# Reading a two-helix binder against a bacterial aldolase, one mutation at a time

The target is 4-hydroxy-4-methyl-2-oxoglutarate aldolase from Bacteria, and the sequence shown may be one domain of it. The binder is a minibinder of 82 residues. Nothing here has been measured in a lab: the structures are predicted, and each effect is called from how favorably a model judges the predicted interface.

Target sequence: MNFSTADLFDDFDDQLQSCELSFQNFGGVKSFFGQISTIRCHEDNSLICQTLSESGQGKVLVIDGAGSLRRALVGDMIAELARSKDWSGIVVHSAIRDSVAIGNLQIGFKALGTNPRESTKTGSGFRNIPLQVGNICFTPNHWIYCDTDGIEVSPTNLLA

Starting design: LAHLSARQLRRKHEFEQEVLRDLQRMRRTAKRQLKHAGGGEARSLRERLSEIEAGIAEVKAAIKEVEAAQEEHARRHGHDDN

Modelled complex:
Amino acid sequence: MNFSTADLFDDFDDQLQSCELSFQNFGGVKSFFGQISTIRCHEDNSLICQTLSESGQGKVLVIDGAGSLRRALVGDMIAELARSKDWSGIVVHSAIRDSVAIGNLQIGFKALGTNPRESTKTGSGFRNIPLQVGNICFTPNHWIYCDTDGIEVSPTNLLA
Amino acid sequence: LAHLSARQLRRKHEFEQEVLRDLQRMRRTAKRQLKHAGGGEARSLRERLSEIEAGIAEVKAAIKEVEAAQEEHARRHGHDDN
């Protein structure tokens, strides 16, 4: 799907919120969008693995790890799982690892940075709750649009 | 939860309390925004508030479960085993 976050904002300003954090782009797909699915967790990726094992149906998973860079929430195996399950992309408000391998996958992927140390799997977290990141709210089943310029969200699909 | 140590239960409780505080802050912000909103913006904010309230209820239930597990752990061991 061809779009630009800047052009969408020019056309639909009243319906968009722009994330005020700068994420790095890691995936092989630099422009991606979809319906929002959410996870809140802390240095624990068990719920992420469970969620990405489900059919993605073109959705984008937004993960709020509270900005921690102490452990990676996602590596190449989890990213390949997401691609194979038809997730459009993943946005990680925390760290990832295996960045070179992830860059070779045809999936959208943004994160704050990298850390080689993996997260734990103790089963803590919540899915499908609203997230407050970058001074905007990521609401489940709303829509997210990403490219190299940033991240923006809307209540309805603006590319429909 | 019955298999978790006292330290693990304390960490889980702290995390869940932090999530609750974040959702409550989001609720306050959304309510303030709704006071000045009309039309489609107000509808969107009401939908967001509904999701926030559902999240608060879910997190509060999780906190009660951890607190019950902490009480049960204390009864079984008779002391802290950090």
């Amino acid at each position: 799907m061809n779009f630009s976050t800047a052009d969408l904002f020019d056309d639909f300003d009243d319906q968009l919120q722009s994330c005020e954090l700068s994420f790095q782009n890691f995936g092989g797909v630099k422009s991606f969008f979809g319906q929002i699915s959410t996870i809140r967790c802390h240095e624990d990726n068990s719920l992420i693995c469970q969620t990405l094992s489900e059919s993605g149906q073109g959705k984008v998973l937004v993960i709020d790890g509270a900005g921690s860079l102490r452990r990676a929430l996602v590596g190449d195996m989890i990213a390949e799982l997401a691609r194979s399950k038809d997730w459009s992309g993943i946005v990680v408000h925390s760290a990832i690892r295996d960045s070179v391998a992830i860059g070779n996958l045809q999936i959208g992927f943004k994160a704050l940075g990298t850390n080689p140390r993996e997260s734990t799997k103790t089963g803590s977290g919540f899915r499908n709750i609203p997230l407050q990141v970058g001074n905007i709210c990521f609401t489940p089943n709303h829509w997210i649009y990403c490219d190299t310029d940033g991240i923006e969200v809307s209540p309805t699909n603006l590319l429909a | 939860l019955a298999h978790l140590s006292a330290r693990q239960l304390r960490r889980k409780h702290e995390f869940e309390q932090e999530v609750l505080r974040d959702l409550q802050r989001m609720r306050r912000t959304a309510k303030r925004q709704l006071k000045h909103a009309g039309g489609g913006e107000a509808r969107s904010l009401r939908e967001r508030l509904s999701e926030i309230e559902a999240g608060i209820a879910e997190v509060k239930a999780a906190i009660k479960e951890v607190e019950a597990a902490q009480e049960e752990h204390a009864r079984r061991h008779g002391h802290d085993d950090n």

The starting design lays two helices on the target. On helix 1, the binder's F15 rests against the target's R40, C41, H42, G125 and F126, while V19 covers R40 and F126. Two binder acids, E18 and D22, form salt bridges with the target's R40. Further along, M26 meets P130, L131 and Q132.

On helix 2, the binder's S44 sits against the target's P155, R48 against C137, E51 against P130 and T139, and I52 against P130. Near the far end, E58, V59 and A62 all gather on F126, which E16 of helix 1 also touches. The target's F126 is therefore a shared meeting point for both helices.

Each trial below changes the parent sequence, meaning the best design so far. A mutation is carried forward only if the new design is predicted to be better.

## Trial 1: F15Q and R48F

Problem: F15 is on helix 1 and R48 on helix 2. What happens if the aromatic ring at 15 becomes a polar amide, while the charged chain at 48 becomes an aromatic ring?

Solution: The pair brings a large predicted loss, and the parent sequence stays. In the parent, F15 covers the target's R40, C41, H42, G125 and F126, and R48 touches C137. With both mutations, the model can no longer place the binder reliably. Losing a large nonpolar ring beside F126 probably hurts, but the two changes are not separated here.

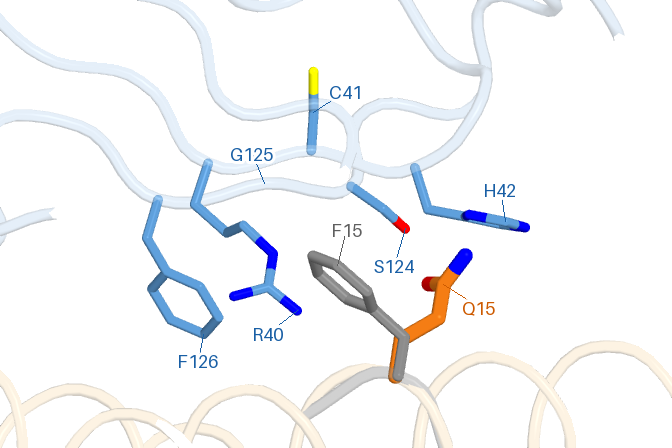
Close-up of F15Q laid onto the earlier design's pose, with the old side chain gray, the new one orange, and the target's R40, C41, H42, S124, G125 and F126 blue. In every panel, a dashed line is a polar contact in that particular model; a bond that most other predictions lack is treated as absent in the text.

## Trial 2: L23F and E51Q

Problem: Can helix 1 take a bulkier nonpolar side chain at 23 while helix 2 gives up a negative charge at 51?

Solution: This design is predicted to bind far worse, so neither mutation is kept. L23 starts with only a slight touch on the target's I129 and P130, whereas E51 lies against P130 and T139. Afterwards no dependable placement remains to compare. The contacts do not say which mutation matters more.

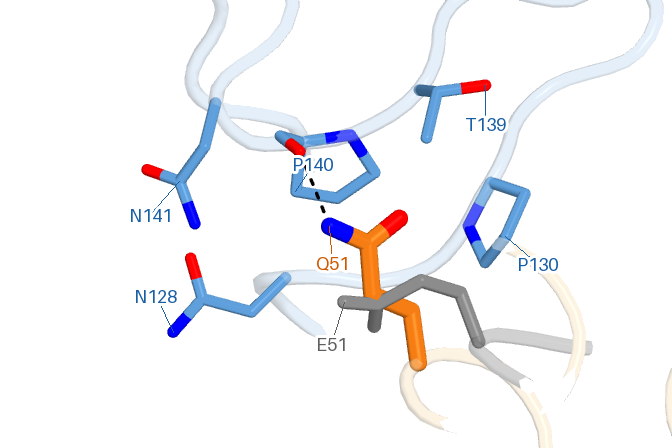
Close-up of E51Q with the target's N128, P130, T139, P140 and N141.

## Trial 3: D22Y and E47Q

Problem: Both mutations remove a negative charge. D22 on helix 1 becomes a large aromatic, and E47 on helix 2 becomes its neutral look-alike. Does the interface tolerate this?

Solution: By the model, the double mutant is much less likely to bind, and the parent sequence is unchanged. D22 holds a salt bridge with the target's R40, while E47 only brushes H142. The new design has no trustworthy pose. Tyrosine carries no charge to pair with R40, which may explain part of the loss, though E47Q came along with it.

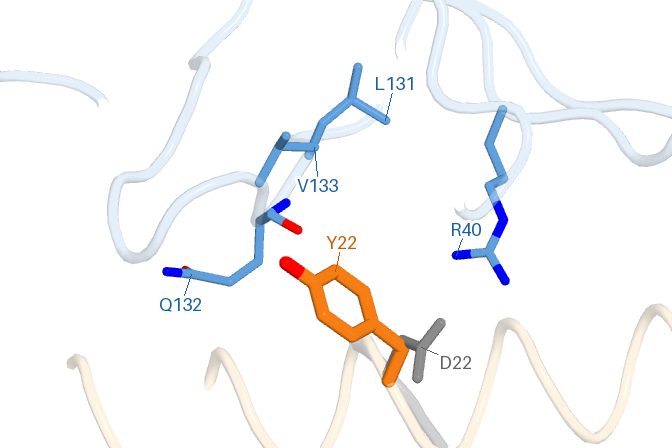
Close-up of D22Y laid onto the earlier design's pose, with the target's R40, L131, Q132 and V133.

## Trial 4: S44A and I52L

Problem: Two modest changes on helix 2: serine 44 loses its hydroxyl, and isoleucine 52 becomes leucine, an isomer of the same size. Do such small edits register?

Solution: Computed binding goes up plainly, and both mutations are carried forward. Position 44 still rests against the target's P155 and position 52 against P130. Elsewhere, the binder's L23 now settles on I129, and R48 gains both a hydrogen bond and close contact with T139. Alanine may suit P155 because it is small and nonpolar, but the pair shares the credit.

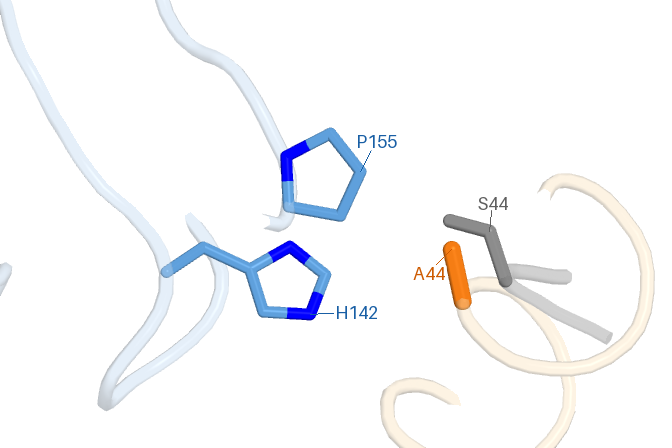
Close-up of S44A with the target's H142 and P155.

## Trial 5: K12R

Problem: K12 is near the start of helix 1. Is arginine, with the same positive charge and a larger head group, an equal substitute?

Solution: The model gives a predicted loss, so lysine stays. In the parent, K12 hydrogen-bonds to the target's S124. Arginine instead bonds to the backbone of T122 while lying against S124, and the binder's R48 loses its close contact with T139. The local contacts look no poorer, so they do not clearly explain the drop.

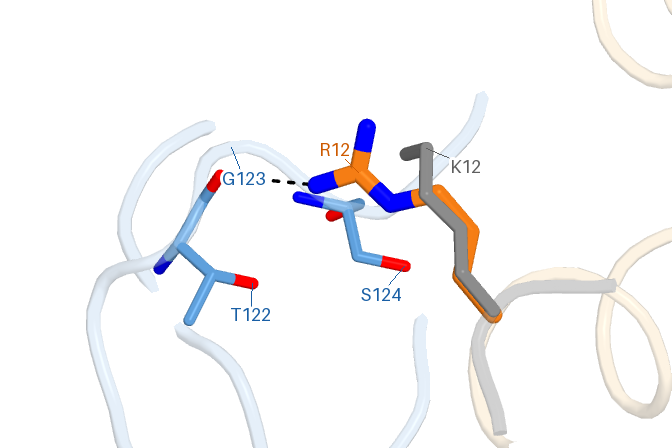
Close-up of K12R with the target's T122, G123 and S124.

## Trial 6: E18D

Problem: On helix 1, aspartate keeps the negative charge of E18 but is one carbon shorter. Is charge alone enough?

Solution: Apparently not, since this single mutation is predicted to diminish binding greatly. The parent sequence keeps E18, which forms a salt bridge with the target's R40. The aspartate version yields no pose the model trusts. A likely reason is reach: the shorter side chain may not bring its charge close enough to R40.

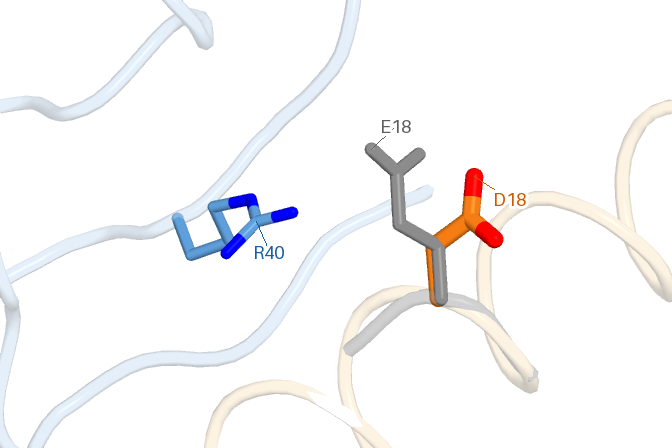
Close-up of E18D laid onto the earlier design's pose, with the target's R40.

## Trial 7: E47I

Problem: What if the acid at 47 on helix 2 becomes a branched, nonpolar side chain?

Solution: The mutant is predicted to bind worse, by a plain margin, and is dropped. In the current parent, E47 hydrogen-bonds to the target's H142. Isoleucine has no polar group to replace that bond and is left with a faint touch on the same histidine, which probably accounts for the loss.

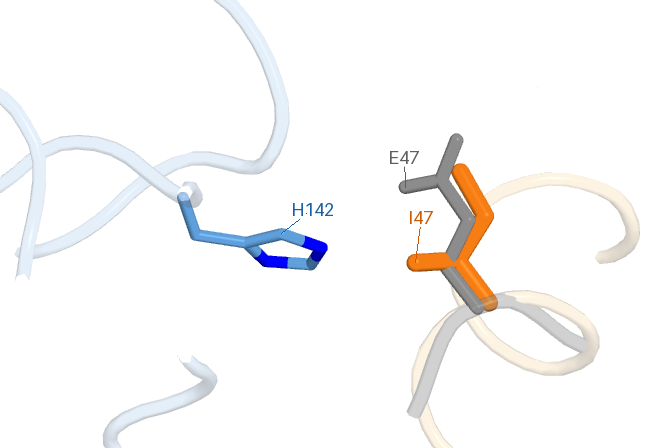
Close-up of E47I with the target's H142.

## Trial 8: A44G and E47D

Problem: Both mutations trim helix 2. Alanine 44 loses its only side-chain carbon, and glutamate 47 is shortened to aspartate. Is less material acceptable?

Solution: Computed binding goes down sharply, and the parent sequence remains. Before the change, A44 lies on the target's P155 and E47 hydrogen-bonds to H142; afterwards, the model finds no reliable arrangement. Glycine tends to loosen helices, which may contribute, but the trial cannot divide the blame between the two.

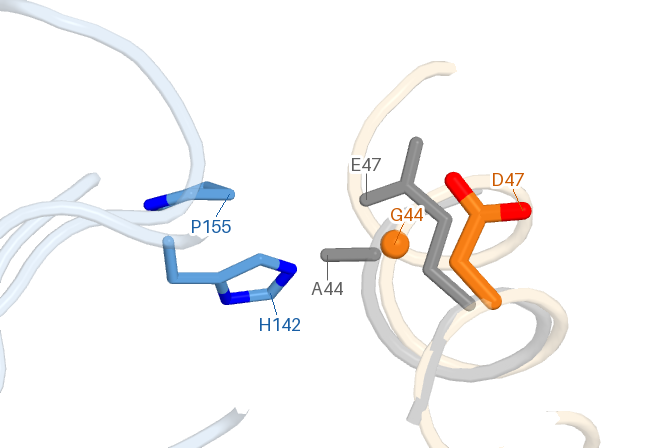
Close-up of A44G and E47D laid onto the earlier design's pose, with the target's H142 and P155.

## Trial 9: V19D and E47Q

Problem: Helix 1 receives a new negative charge at 19, as helix 2 loses one at 47. Does moving charge this way work?

Solution: The result is a large predicted loss, and nothing is carried forward. V19 sits against the target's R40 and F126, and E47 bonds to H142. The double mutant has no dependable pose. An acid could in principle attract R40, but it is a poor match for the ring of F126, a possible cause that E47Q leaves unproven.

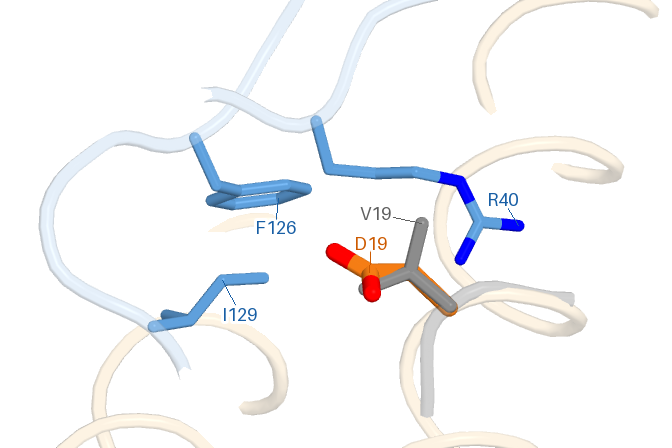
Close-up of V19D laid onto the earlier design's pose, with the target's R40, F126 and I129.

## Trial 10: L52M

Problem: At position 52 on helix 2, leucine becomes methionine, which is also nonpolar but unbranched and more flexible. Will it do the same job?

Solution: By the model, this variant is far less likely to bind, and leucine is retained. L52 rests on the target's P130, and with methionine the predicted placement is lost. The two side chains are alike in polarity and close in size, so simple chemistry does not explain so large an effect.

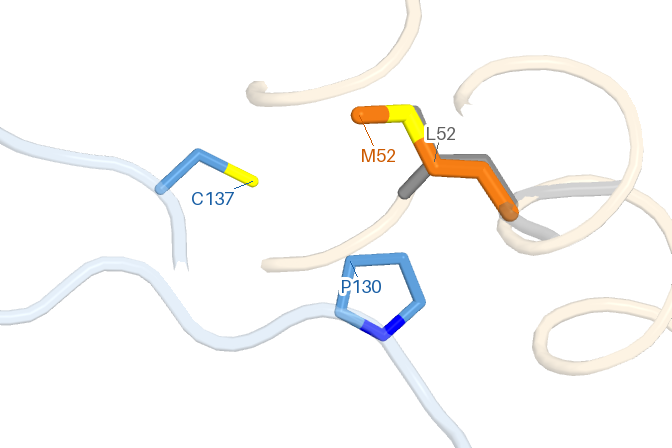
Close-up of L52M laid onto the earlier design's pose, with the target's P130 and C137.

## Trial 11: R48T

Problem: R48, on helix 2, is long and charged. What follows if it becomes threonine, which is short and neutral but still polar?

Solution: The mutation is predicted to boost binding, and T48 joins the parent sequence. Arginine touches the target's C137 and T139 and hydrogen-bonds to T139. Threonine gives up the broader contact yet keeps a hydrogen bond to T139. The model may favor a compact polar group here over a bulky charged one.

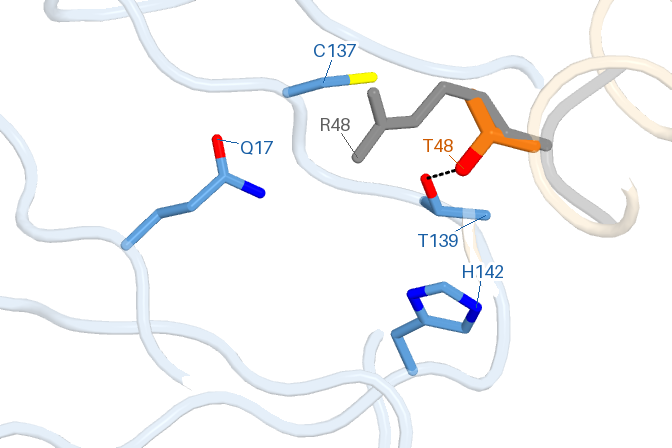
Close-up of R48T with the target's Q17, C137, T139 and H142.

## Trial 12: K12N and V19D

Problem: Aspartate at 19 is tried again on helix 1, now with K12 shortened to a neutral asparagine. Does the different company change the answer?

Solution: No, the design is again predicted to bind far worse, and it is set aside. D19 does form a salt bridge with the target's R40 and a hydrogen bond to H42, while N12 makes only light contact with T122 and S124. The binder's L4 also reaches T122. However, F15 loses its contacts with C41, G125 and F126. The new polar bonds seemingly do not repay that lost nonpolar contact, though K12N may also play a part.

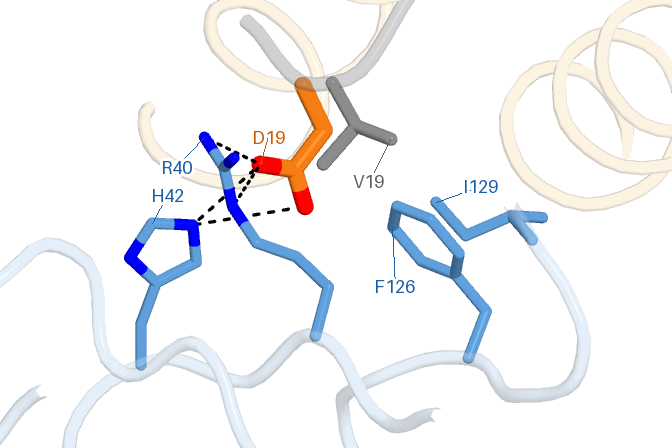
Close-up of V19D with the target's R40, H42, F126 and I129.

## Trial 13: E16K

Problem: On helix 1, E16 becomes lysine, reversing its charge. Does the sign matter at this position?

Solution: Hardly, it seems: predicted binding is about the same, and the parent sequence keeps glutamate. Both side chains lie against the target's F126. That ring has no charge of its own, which may be why either sign is accepted.

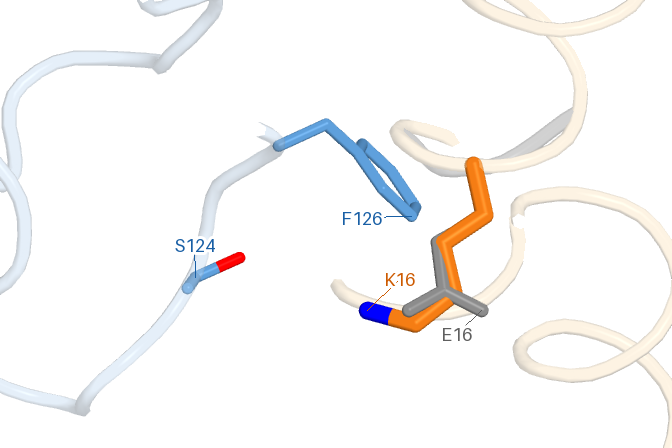
Close-up of E16K with the target's S124 and F126.

## Trial 14: A44N and T48R

Problem: Helix 2 gets its arginine back at 48, along with a larger polar amide at 44. How does the combination fare?

Solution: Computed binding falls by a large amount, so A44 and T48 stay. N44 still rests on the target's P155, but R48 touches C137 without the hydrogen bond to T139 that T48 makes, and the binder's E51 loses P140. Restoring arginine alone would return the earlier parent, which trails only by a plain margin, so asparagine probably adds to the damage.

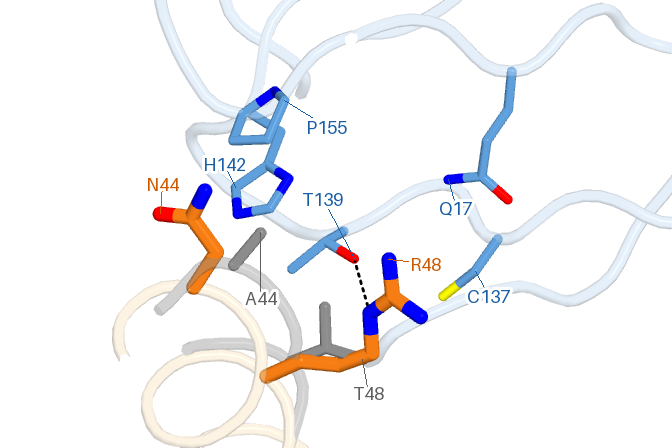
Close-up of T48R and A44N with the target's Q17, C137, T139, H142 and P155.

## Trial 15: K12F and L52I

Problem: K12 on helix 1 becomes a large aromatic, and position 52 on helix 2 returns to isoleucine. Can extra nonpolar surface at one end make up for any change at the other?

Solution: The pair is predicted to diminish binding strongly, and neither mutation is kept. F12 gains closer contact with the target's T122 and S124, and I52 still meets P130. Yet the binder's L23 loses I129 and E51 loses P140. More contact at 12 evidently does not rescue the design, and the separate effects remain unknown.

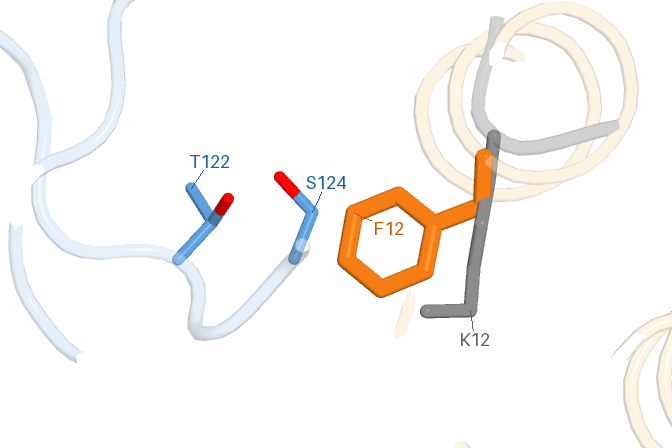
Close-up of K12F with the target's T122 and S124.

## Trial 16: L52M and V59E

Problem: Methionine returns at 52, now joined by a charged glutamate in place of V59 further along helix 2. What does the model make of it?

Solution: It is a large predicted loss, and the parent sequence stands. L52 rests on the target's P130 and V59 on F126, but the mutant has no reliable pose. Since L52M alone already does this much harm in an earlier parent, the cost of V59E cannot be read from this trial.

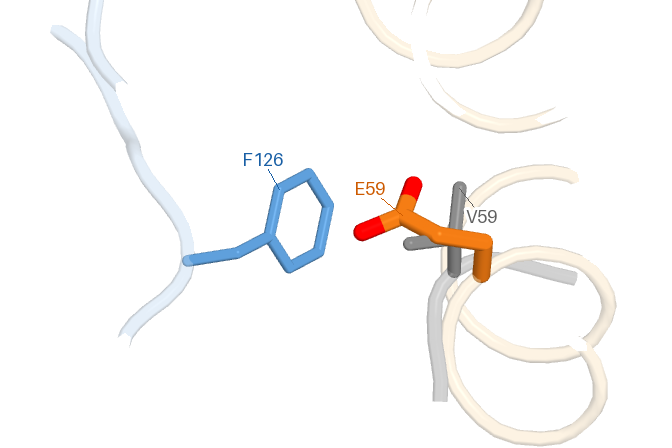
Close-up of V59E laid onto the earlier design's pose, with the target's F126.

## Trial 17: V19T and D22N

Problem: On helix 1, V19 becomes threonine, similar in shape but polar, and D22 becomes its neutral counterpart. Is this gentler pair acceptable?

Solution: The design is predicted to bind worse, though not drastically, and is not adopted. T19 keeps its contact with the target's R40 and F126 and adds a hydrogen bond to R40. N22, in contrast, gives up the salt bridge and is left only grazing R40. The lost charge pairing probably matters, but the share owed to V19T is unclear.

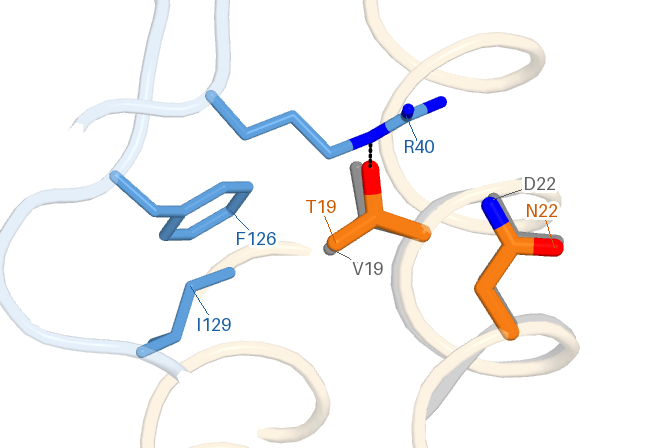
Close-up of V19T and D22N with the target's R40, F126 and I129.

## Trial 18: L52F

Problem: Helix 2 position 52 now receives a large aromatic ring. Is a bigger nonpolar side chain better here?

Solution: The model calls it much less likely to bind, and L52 is kept. Phenylalanine still touches the target's P130, as leucine does, so the listed contacts do not explain the loss. Its bulk may fit poorly, although methionine's failure at the same position shows that size is not the whole story.

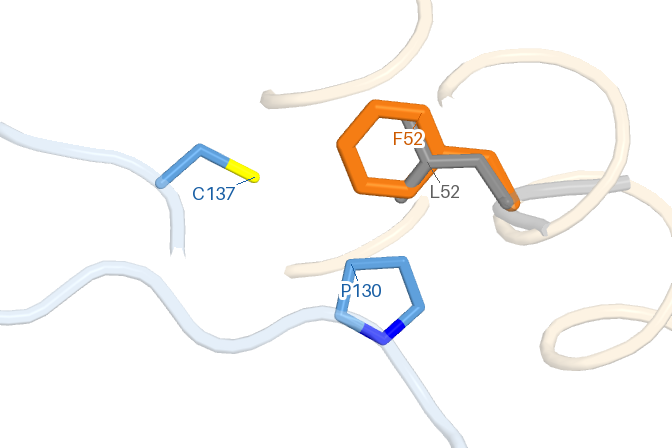
Close-up of L52F with the target's P130 and C137.

## The final design

The best design is the parent sequence set in trial 11. It differs from the start by S44A, I52L and R48T, and it is predicted to bind far better than the start, with a confidently modelled interface.

Final design: LAHLSARQLRRKHEFEQEVLRDLQRMRRTAKRQLKHAGGGEARALRETLSELEAGIAEVKAAIKEVEAAQEEHARRHGHDDN

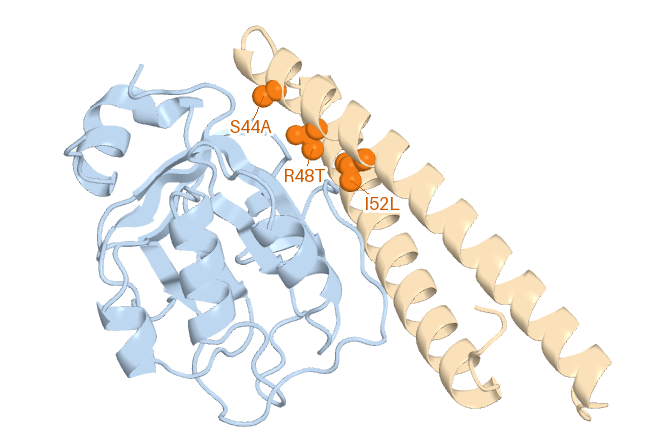
The whole final complex, with the target pale blue, the binder pale orange, and the side chains that differ from the start as orange spheres.

## What this target wants from a binder

The predictions favor a nonpolar cluster around the target's F126, built from the binder's F15, V19, V59 and A62. Aspartate at 19 fails badly in two different pairs, even when it bonds to R40, so valine looks the safer choice. The evidence for F15 and V59 is weaker, because each was changed only alongside another residue. E16 also touches F126, but there the charge can be reversed at no clear cost.

The target's R40 calls for acids at 18 and 22. At 18 the length matters as well as the charge, since aspartate alone is a large predicted loss. At 22, both neutral replacements came in losing pairs, which supports keeping aspartate without proving it.

Beside the target's P130, leucine at 52 is strongly preferred. Methionine and phenylalanine each fail alone, and isoleucine appears only in the weaker member of two paired comparisons. Touching P130 is therefore not enough.

On the rest of helix 2, the model favors a small alanine at 44 against P155, with serine, glycine and asparagine all tested only in company. It favors a compact, polar threonine at 48, bonded to T139, over arginine. Glutamate at 47, bonded to H142, is better than isoleucine; glutamine and aspartate were not isolated. At 12, lysine is predicted to beat arginine, for reasons the contacts leave open.

What to avoid, as far as these predictions go, is trading nonpolar cover of F126 for new polar bonds, shortening the acid that reaches R40, or judging a mutation by contact alone.